# Nanobody design against a VapC family ribonuclease

The binder covers a largely helical patch on a VapC toxin family PIN domain ribonuclease from Acidobacteriota. Two helices and the loops that follow them form most of this surface, which mixes acidic side chains, hydrophobic groups and exposed glycine backbone.

Target sequence: MSKWVLDSSAILAALQGEPGAERVEAVIGNSQASAVNIAEVFTKLAEAGQLNKHVLDDFYSLGIEIIDFDTDQARKTAELRPVTKHLGLSLGDRSCLALAMLTKATAVTADGAWKKITFCKVDVIR

Starting nanobody (VHH): QVQLQESGGGLVQAGGSLRLSCAASGRTDDIVAMAWFRQTPGKEREFVAAILWSNGRTLYADSVKGRLTISRGNAKNTVSLQMNVLKPDDTAVYYCAAKVLEYGKIYTYWGQGTQVTVSS

The predicted pose of the binder on its target:
């Protein structure tokens, strides 16, 4: 079972060599991500005109386990809204946290707002 | 289907070196990465190192950075793990893994493992 759940910002950091990439790289072989966060990554790449074969090959080469989004995750994602409302977390952010809680994994992000989260383990990479 | 064969394990004194090798055979065209993991009794399998097929990047767990080096081997679809300055804490079964992309999903194939024992 993977010990780390990456949100879209952590994945992009590793893919594009952003600040904090090295912390993601250190755990990436034992990492998973929600399909919702993969959709966010692909969307960002598409907006930048970078959703092409070469970049996709690089993404898949990272070997991140992609987890389908199911009803249990959907319920947990919704339950997180009241306790994260003050942090402004998106559906994708809450999907990452929900998966981390359900699999008892550490959530990995580049978003400093997650430092205030107390209901699961969070690693902020910068 | 991918089959993996590890070799090179054994007994070594602390401070010594070993070189592990892993060869992939079978349906290898869609390998996207190869990696090493290790496992000590009573613990879960731990990521050690990976090499990405698309661009040759190498990635390492913090616990091994600077001492262990993953590289592609001389033969097709092989990887090596050079292990230097070995410590008793490095004692484990080392598993080779291949990450394979099929129809948008990543599958992990595992070797049988090779024992590395570091005596003090």
């Amino acid at each position: 079972m993977s010990k780390w759940v990456l949100d879209s910002s952590a994945i992009l950091a590793a893919l594009q060599g952003e600040p904090g990439a090295e912390r993601v790289e250190a755990v990436i072989g034992n990492s998973q991500a929600s399909a919702v966060n993969i959709a966010e990554v692909f969307t960002k790449l598409a907006e930048a005109g970078q959703l092409n074969k070469h970049v996709l090959d690089d993404f898949y080469s990272l070997g991140i386990e992609i987890i389908d989004f199911d009803t249990d995750q959907a319920r947990k994602t919704a339950e997180l809204r009241p306790v994260t409302k003050h942090l402004g977390l998106s559906l994708g952010d809450r999907s990452c946290l929900a998966l981390a809680m359900l699999t008892k994994a550490t959530a990995v992000t580049a978003d400093g707002a997650w430092k205030k989260i107390t209901f699961c383990k969070v690693d902020v990479i910068r | 289907q991918v089959q993996l064969q590890e070799s090179g394990g054994g007994l070594v004194q602390a401070g010594g070196s070993l070189r592990l090798s892993c060869a992939a055979s079978g349906r290898t065209d869609d390998i996207v990465a190869m990696a090493w993991f290790r496992q000590t009794p009573g613990k879960e399998r731990e990521f050690v190192a990976a090499i990405l097929w698309s661009n040759g990047r190498t990635l390492y767990a913090d616990s091994v950075k600077g001492r262990l080096t993953i590289s592609r081997g001389n033969a097709k679809n092989t990887v090596s793990l050079q292990m230097n300055v070995l410590k008793p804490d490095d004692t484990a079964v080392y598993y080779c893994a291949a990450k394979v992309l099929e129809y948008g999903k990543i599958y992990t194939y595992w070797g049988q493992g090779t024992q590395v024992t570091v005596s003090s």

Numbering is sequential along each chain and follows no antibody scheme. At the start, the binder's CDR1 meets target Tyr60 and Ser61, CDR2 spans target Glu25 and the helix from Asp57 to Leu62, and CDR3 reaches target Tyr60, Gly63 and Asp68. Framework residues Phe37 and Phe47 cover target Gly29.

Each round mutates the incumbent, the best design so far, and is judged against it. All structures and outcomes here are predictions from a model, and none has been checked by experiment.

## 1. Asn55→Asp

Binder Asn55, in CDR2, only grazes target Asp58, and this mutation turns its amide into a carboxylate. The predicted call on Asn55→Asp is much worse binding.

The model finds no reliable placement for the variant. Losing the amide probably removes a potential hydrogen-bond donor for target Asp58, and the new negative charge may add repulsion.

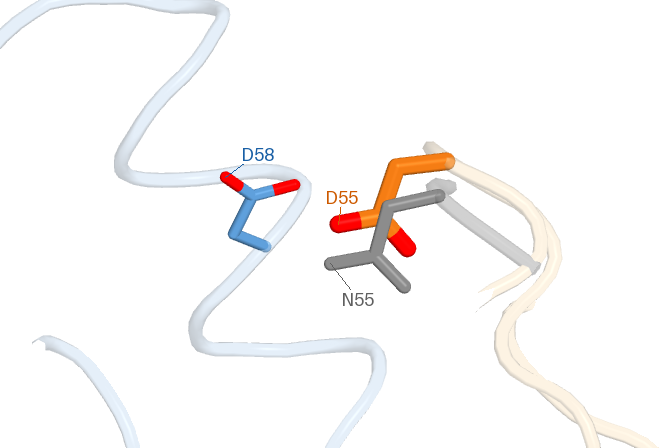
Asn55→Asp beside target Asp58, with the old side chain in gray, the new one in orange and the target in blue. Here and below, any dashes link polar atoms that lie close in one sampled model; a bond that most other predictions lack is treated as absent in the text.

## 2. Ser54→His

Binder Ser54, in CDR2, rests against target Asp57 and Asp58. It hydrogen-bonds to Asp58 and makes a backbone hydrogen bond with target Ser61. Assuming the binder acquires Ser54→His, the complex is expected to be less stable.

Histidine keeps only the contact with target Asp57. Binder Trp53 also loses its backbone bond to target Ser61, and binder Phe47 its contact with target Ala26. The ring seems too large to let CDR2 sit close to the helix.

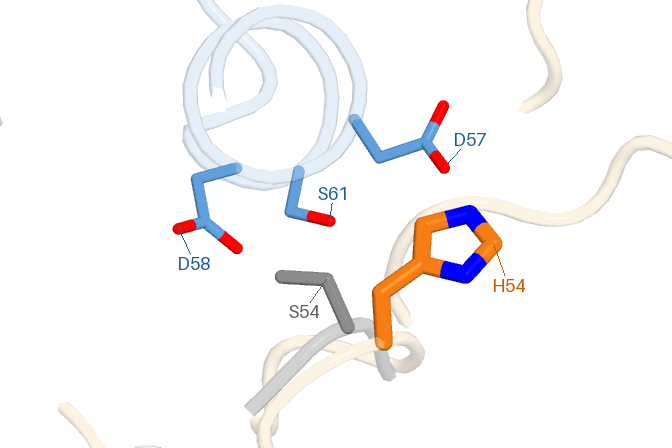
Ser54→His with target Asp57, Asp58 and Ser61.

## 3. Lys99→Gln

Binder Lys99, in CDR3, makes marginal contact with target Gly29 and Gly63. According to the prediction, Lys99→Gln makes the binder far worse at holding the target.

No dependable complex emerges. Lysine's reach and positive charge may suit the backbone carbonyls of these target loops in a way that the shorter, neutral glutamine cannot.

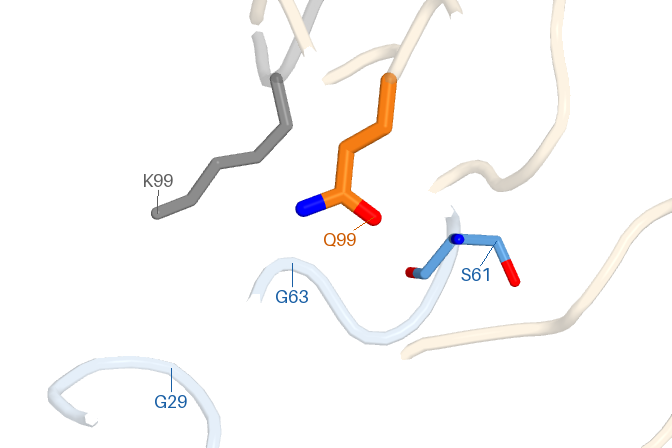
Lys99→Gln with target Gly29, Ser61 and Gly63.

## 4. Asn55→Tyr

Binder Asn55, on the fringe of target Asp58, now becomes a large aromatic residue. Predicted affinity after Asn55→Tyr is sharply reduced.

The variant's position on the target is uncertain. Since aspartate and tyrosine both fare badly, the site probably favors a compact, neutral side chain that can donate a hydrogen bond.

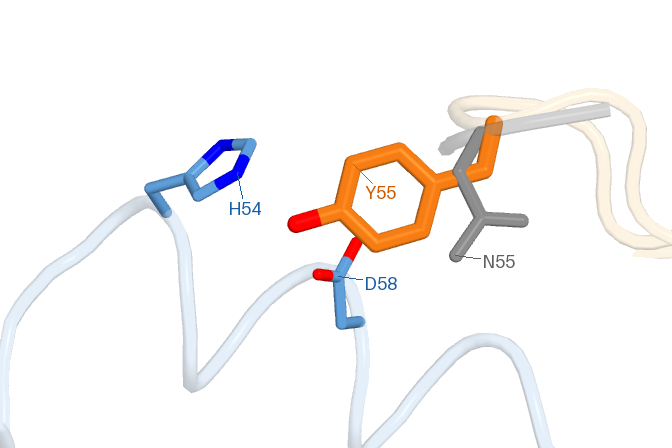
Asn55→Tyr laid onto the earlier design's pose, with target His54 and Asp58.

## 5. Gly104→Val

Binder Gly104, in CDR3, brushes target Tyr60, and valine adds a branched hydrophobic side chain there. Think of Gly104→Val as a major downgrade to predicted binding.

The model cannot settle on a bound arrangement. The loop may need a backbone shape that only glycine adopts easily, or it may lack room for a side chain.

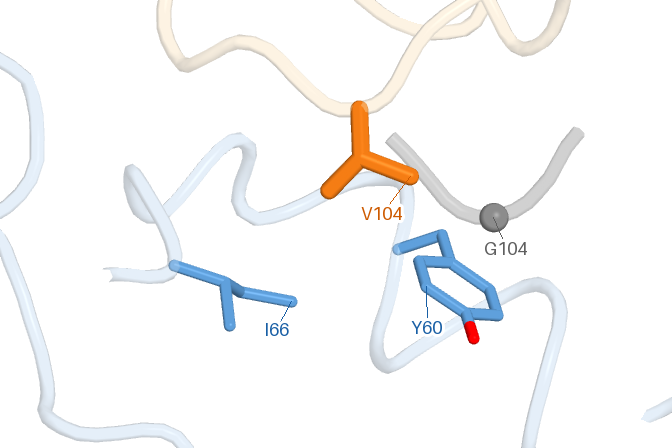
Gly104→Val superimposed on the earlier design's pose, with target Tyr60 and Ile66.

## 6. Ser54→Lys

This mutation puts a positive charge where binder Ser54 touches target Asp57 and hydrogen-bonds with target Asp58 and Ser61. For Ser54→Lys, the computed call is far worse binding.

No trustworthy placement results, although the charge complements the nearby aspartates. Taken with histidine, this suggests that serine's small size and short-range hydrogen bonds matter more than charge.

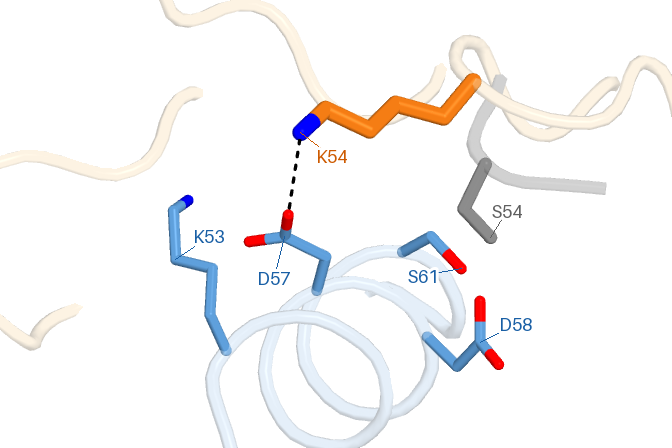
Ser54→Lys with target Lys53, Asp57, Asp58 and Ser61.

## 7. Arg57→Asn

Binder Arg57, in CDR2, forms a salt bridge with target Glu25 and a hydrogen bond to the backbone of target Ala14. If the binder takes on Arg57→Asn, the modelled complex is much less stable.

The new contacts cannot be assigned reliably. Asparagine has no charge for the salt bridge and is probably too short to reach the target backbone.

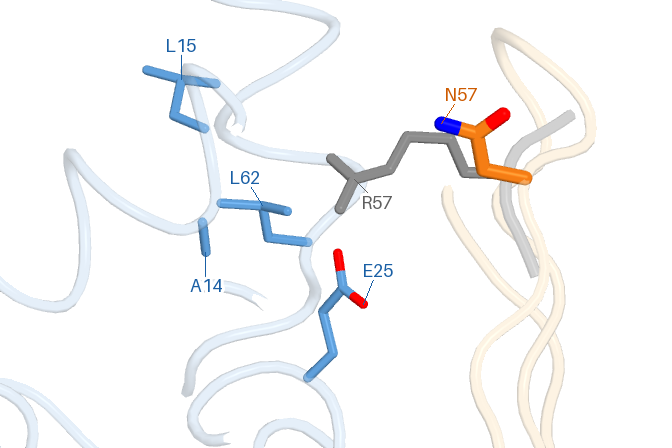
Arg57→Asn with target Ala14, Leu15, Glu25 and Leu62.

## 8. Val32→Tyr

Binder Val32, in CDR1, nestles against target Tyr60 and Ser61, with a backbone hydrogen bond to the latter. The prediction is that Val32→Tyr leaves the binder far less able to hold the target.

The model offers no convincing complex. A tyrosine ring likely crowds a spot that valine fits, pushing the binder's backbone away from target Ser61.

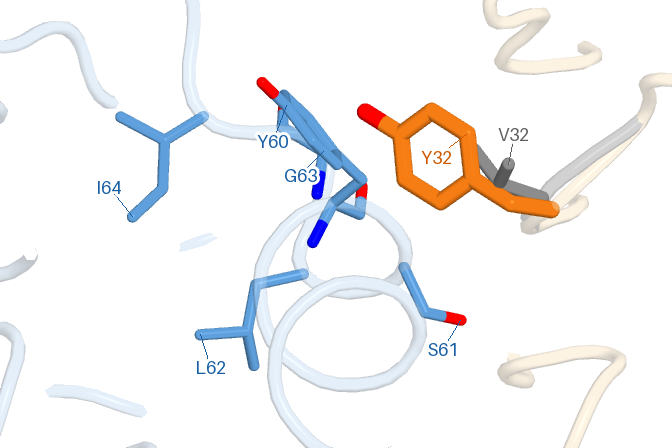
Val32→Tyr laid onto the earlier design's pose, with target Tyr60 through Ile64.

## 9. Gly104→Thr

Binder Gly104, in faint contact with target Tyr60, receives a side chain bearing a hydroxyl. Computed affinity after Gly104→Thr is greatly reduced.

The binding geometry is unresolved. Threonine resembles valine in shape, and its polarity brings no rescue, which points toward crowding or backbone strain.

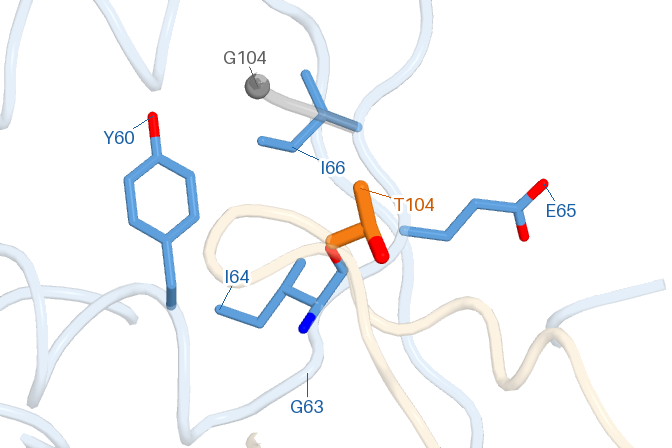
Gly104→Thr overlaid on the earlier design's pose, with target Tyr60 and Gly63 through Ile66.

## 10. Leu59→Arg

Binder Leu59, in CDR2, lies against target Glu25, a possible salt-bridge partner for arginine. Leu59→Arg counts as a severe downgrade to modelled binding.

The variant has no well-defined position on the target. Leucine probably suits the nonpolar stem of target Glu25, whereas arginine may bury a charge and compete with binder Arg57 for the same carboxylate.

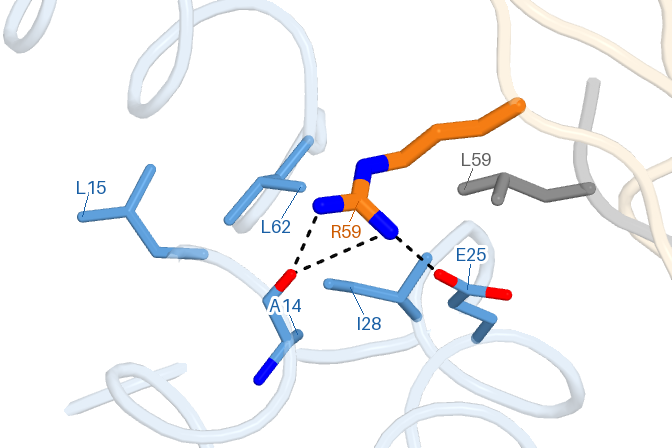
Leu59→Arg with target Ala14, Leu15, Glu25, Ile28 and Leu62.

## 11. Tyr103→Ser

Binder Tyr103, in CDR3, has no persistent contact with the target, and serine removes its aromatic ring. The predicted call on Tyr103→Ser is better binding, and the variant becomes the incumbent.

Serine makes no lasting contact either, so the contacts do not explain the gain. An indirect effect on the shape of CDR3 is possible.

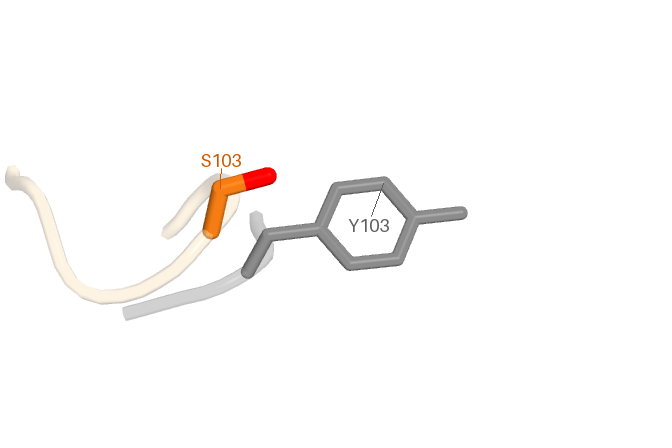
Tyr103→Ser, with no target residue near enough to be drawn.

## 12. Gly104→Asn

With Ser103 now beside it, binder Gly104 lightly touches target Tyr60 and Ile66. Assuming the binder gains Gly104→Asn, the complex is predicted to be far less stable, so glycine stays.

No reliable bound structure appears. Asparagine lacks the beta branching of valine and threonine, so the common problem is probably the loss of glycine itself.

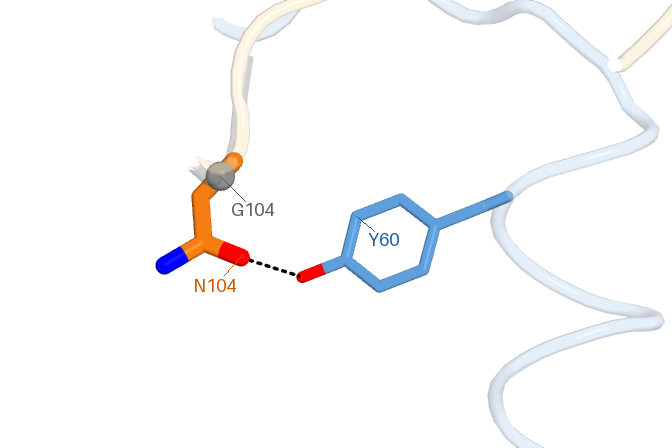
Gly104→Asn with target Tyr60.

## 13. Ala33→Ser

Binder Ala33, in CDR1, just reaches target Ser61, and this mutation adds a hydroxyl. According to the model, Ala33→Ser makes the binder better at holding the target. It joins Tyr103→Ser in the incumbent.

The new serine still only skims target Ser61, but binder Phe47 gains a contact with target Val27. The benefit may come from a small shift in how the framework sits.

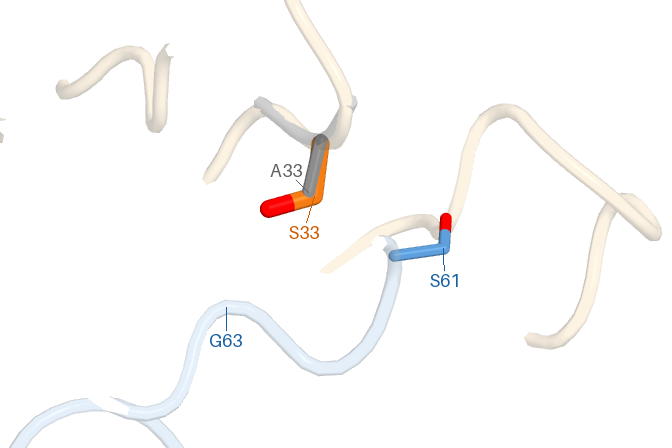
Ala33→Ser with target Ser61 and Gly63.

## 14. Leu101→Tyr

Binder Leu101, in CDR3, leans on target Tyr60. Expected affinity after Leu101→Tyr is reduced, and the incumbent keeps leucine.

Tyrosine contacts the same target residue, so the contacts alone do not account for the loss. Leucine may simply fit against that ring better than a larger, flat side chain does.

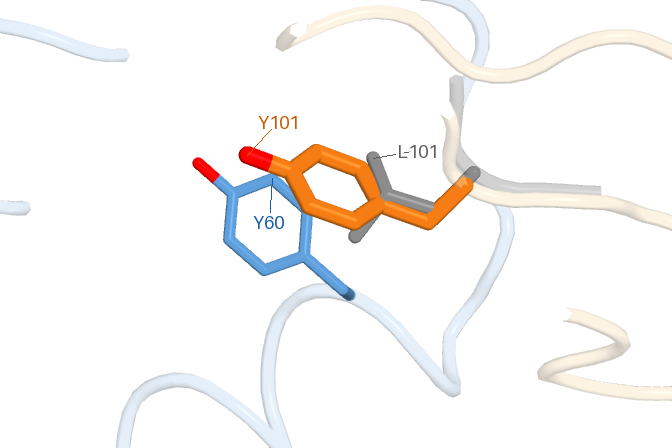
Leu101→Tyr with target Tyr60.

## 15. Trp53→Arg

Binder Trp53, in CDR2, makes a backbone hydrogen bond with target Ser61. Think of Trp53→Arg as roughly neutral for predicted binding; it is not carried forward.

Arginine retains only a glancing contact with target Ser61, while binder Glu44, in the framework, gains a hydrogen bond to the backbone of target Met1. The loss and the gain may offset each other.

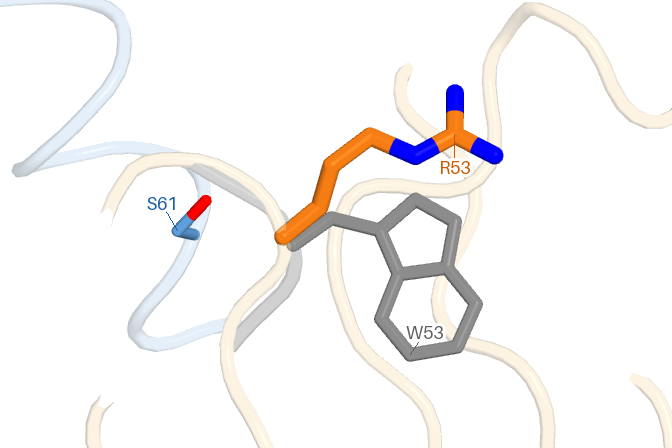
Trp53→Arg with target Ser61.

## 16. Leu52→Phe

Binder Leu52, in CDR2, fits against target Ser61 and Leu62, and phenylalanine adds hydrophobic bulk. For Leu52→Phe, the computed call is much worse binding, and the incumbent stands.

The model cannot place the variant with confidence. The rigid ring probably overfills the space that leucine occupies against the target helix.

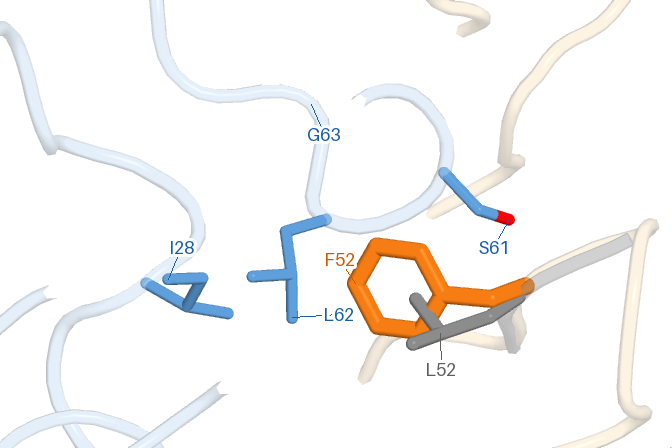
Leu52→Phe laid onto the earlier design's pose, with target Ile28, Ser61, Leu62 and Gly63.

## The resulting design

The best design carries Ala33→Ser and Tyr103→Ser. It is predicted to bind far better than the starting nanobody, and its interface is modelled with confidence.

Final sequence: QVQLQESGGGLVQAGGSLRLSCAASGRTDDIVSMAWFRQTPGKEREFVAAILWSNGRTLYADSVKGRLTISRGNAKNTVSLQMNVLKPDDTAVYYCAAKVLESGKIYTYWGQGTQVTVSS

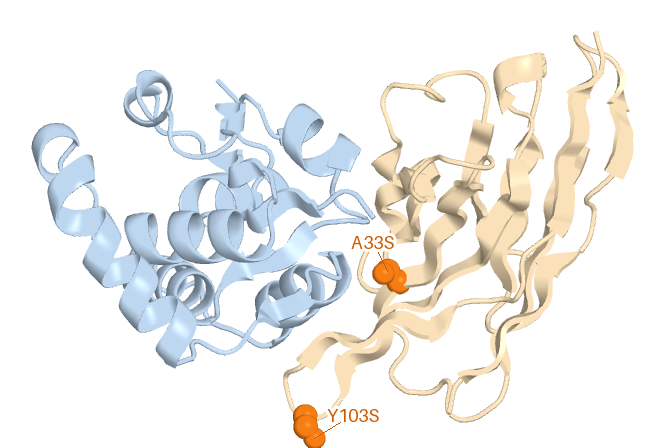
The whole final complex, with the target in pale blue, the binder in pale orange and the side chains of binder Ser33 and Ser103 as orange spheres.

## What this target wants from a binder

The predictions favor a close fit around target Tyr60, Ser61 and Leu62, supplied by aliphatic side chains at binder Val32, Leu52 and Leu101. Binder Phe37, Phe47 and Leu59 provide hydrophobic cover for target Glu25 through Gly29, and binder Ile106 lies on target Gly63 and Ile64.

At target Asp58, the favored partners are the small, neutral hydrogen-bonding residues Ser54 and Asn55 of the binder. Long, positive side chains have specific places in the final model: binder Arg57 pairs with target Glu25, binder Lys99 bonds to the backbone of target Gly63, and binder Lys105, which no round varies, pairs with target Asp68. Serine is favored at binder positions 33 and 103, apparently for indirect reasons.

The predictions argue against aromatic bulk at binder positions 32, 52, 55 and 101, larger residues at 54, an acid at 55, and replacing Gly104. They also disfavor removing the positive side chains at binder positions 57 and 99, or adding one at 54 or 59 merely because a target acid lies nearby.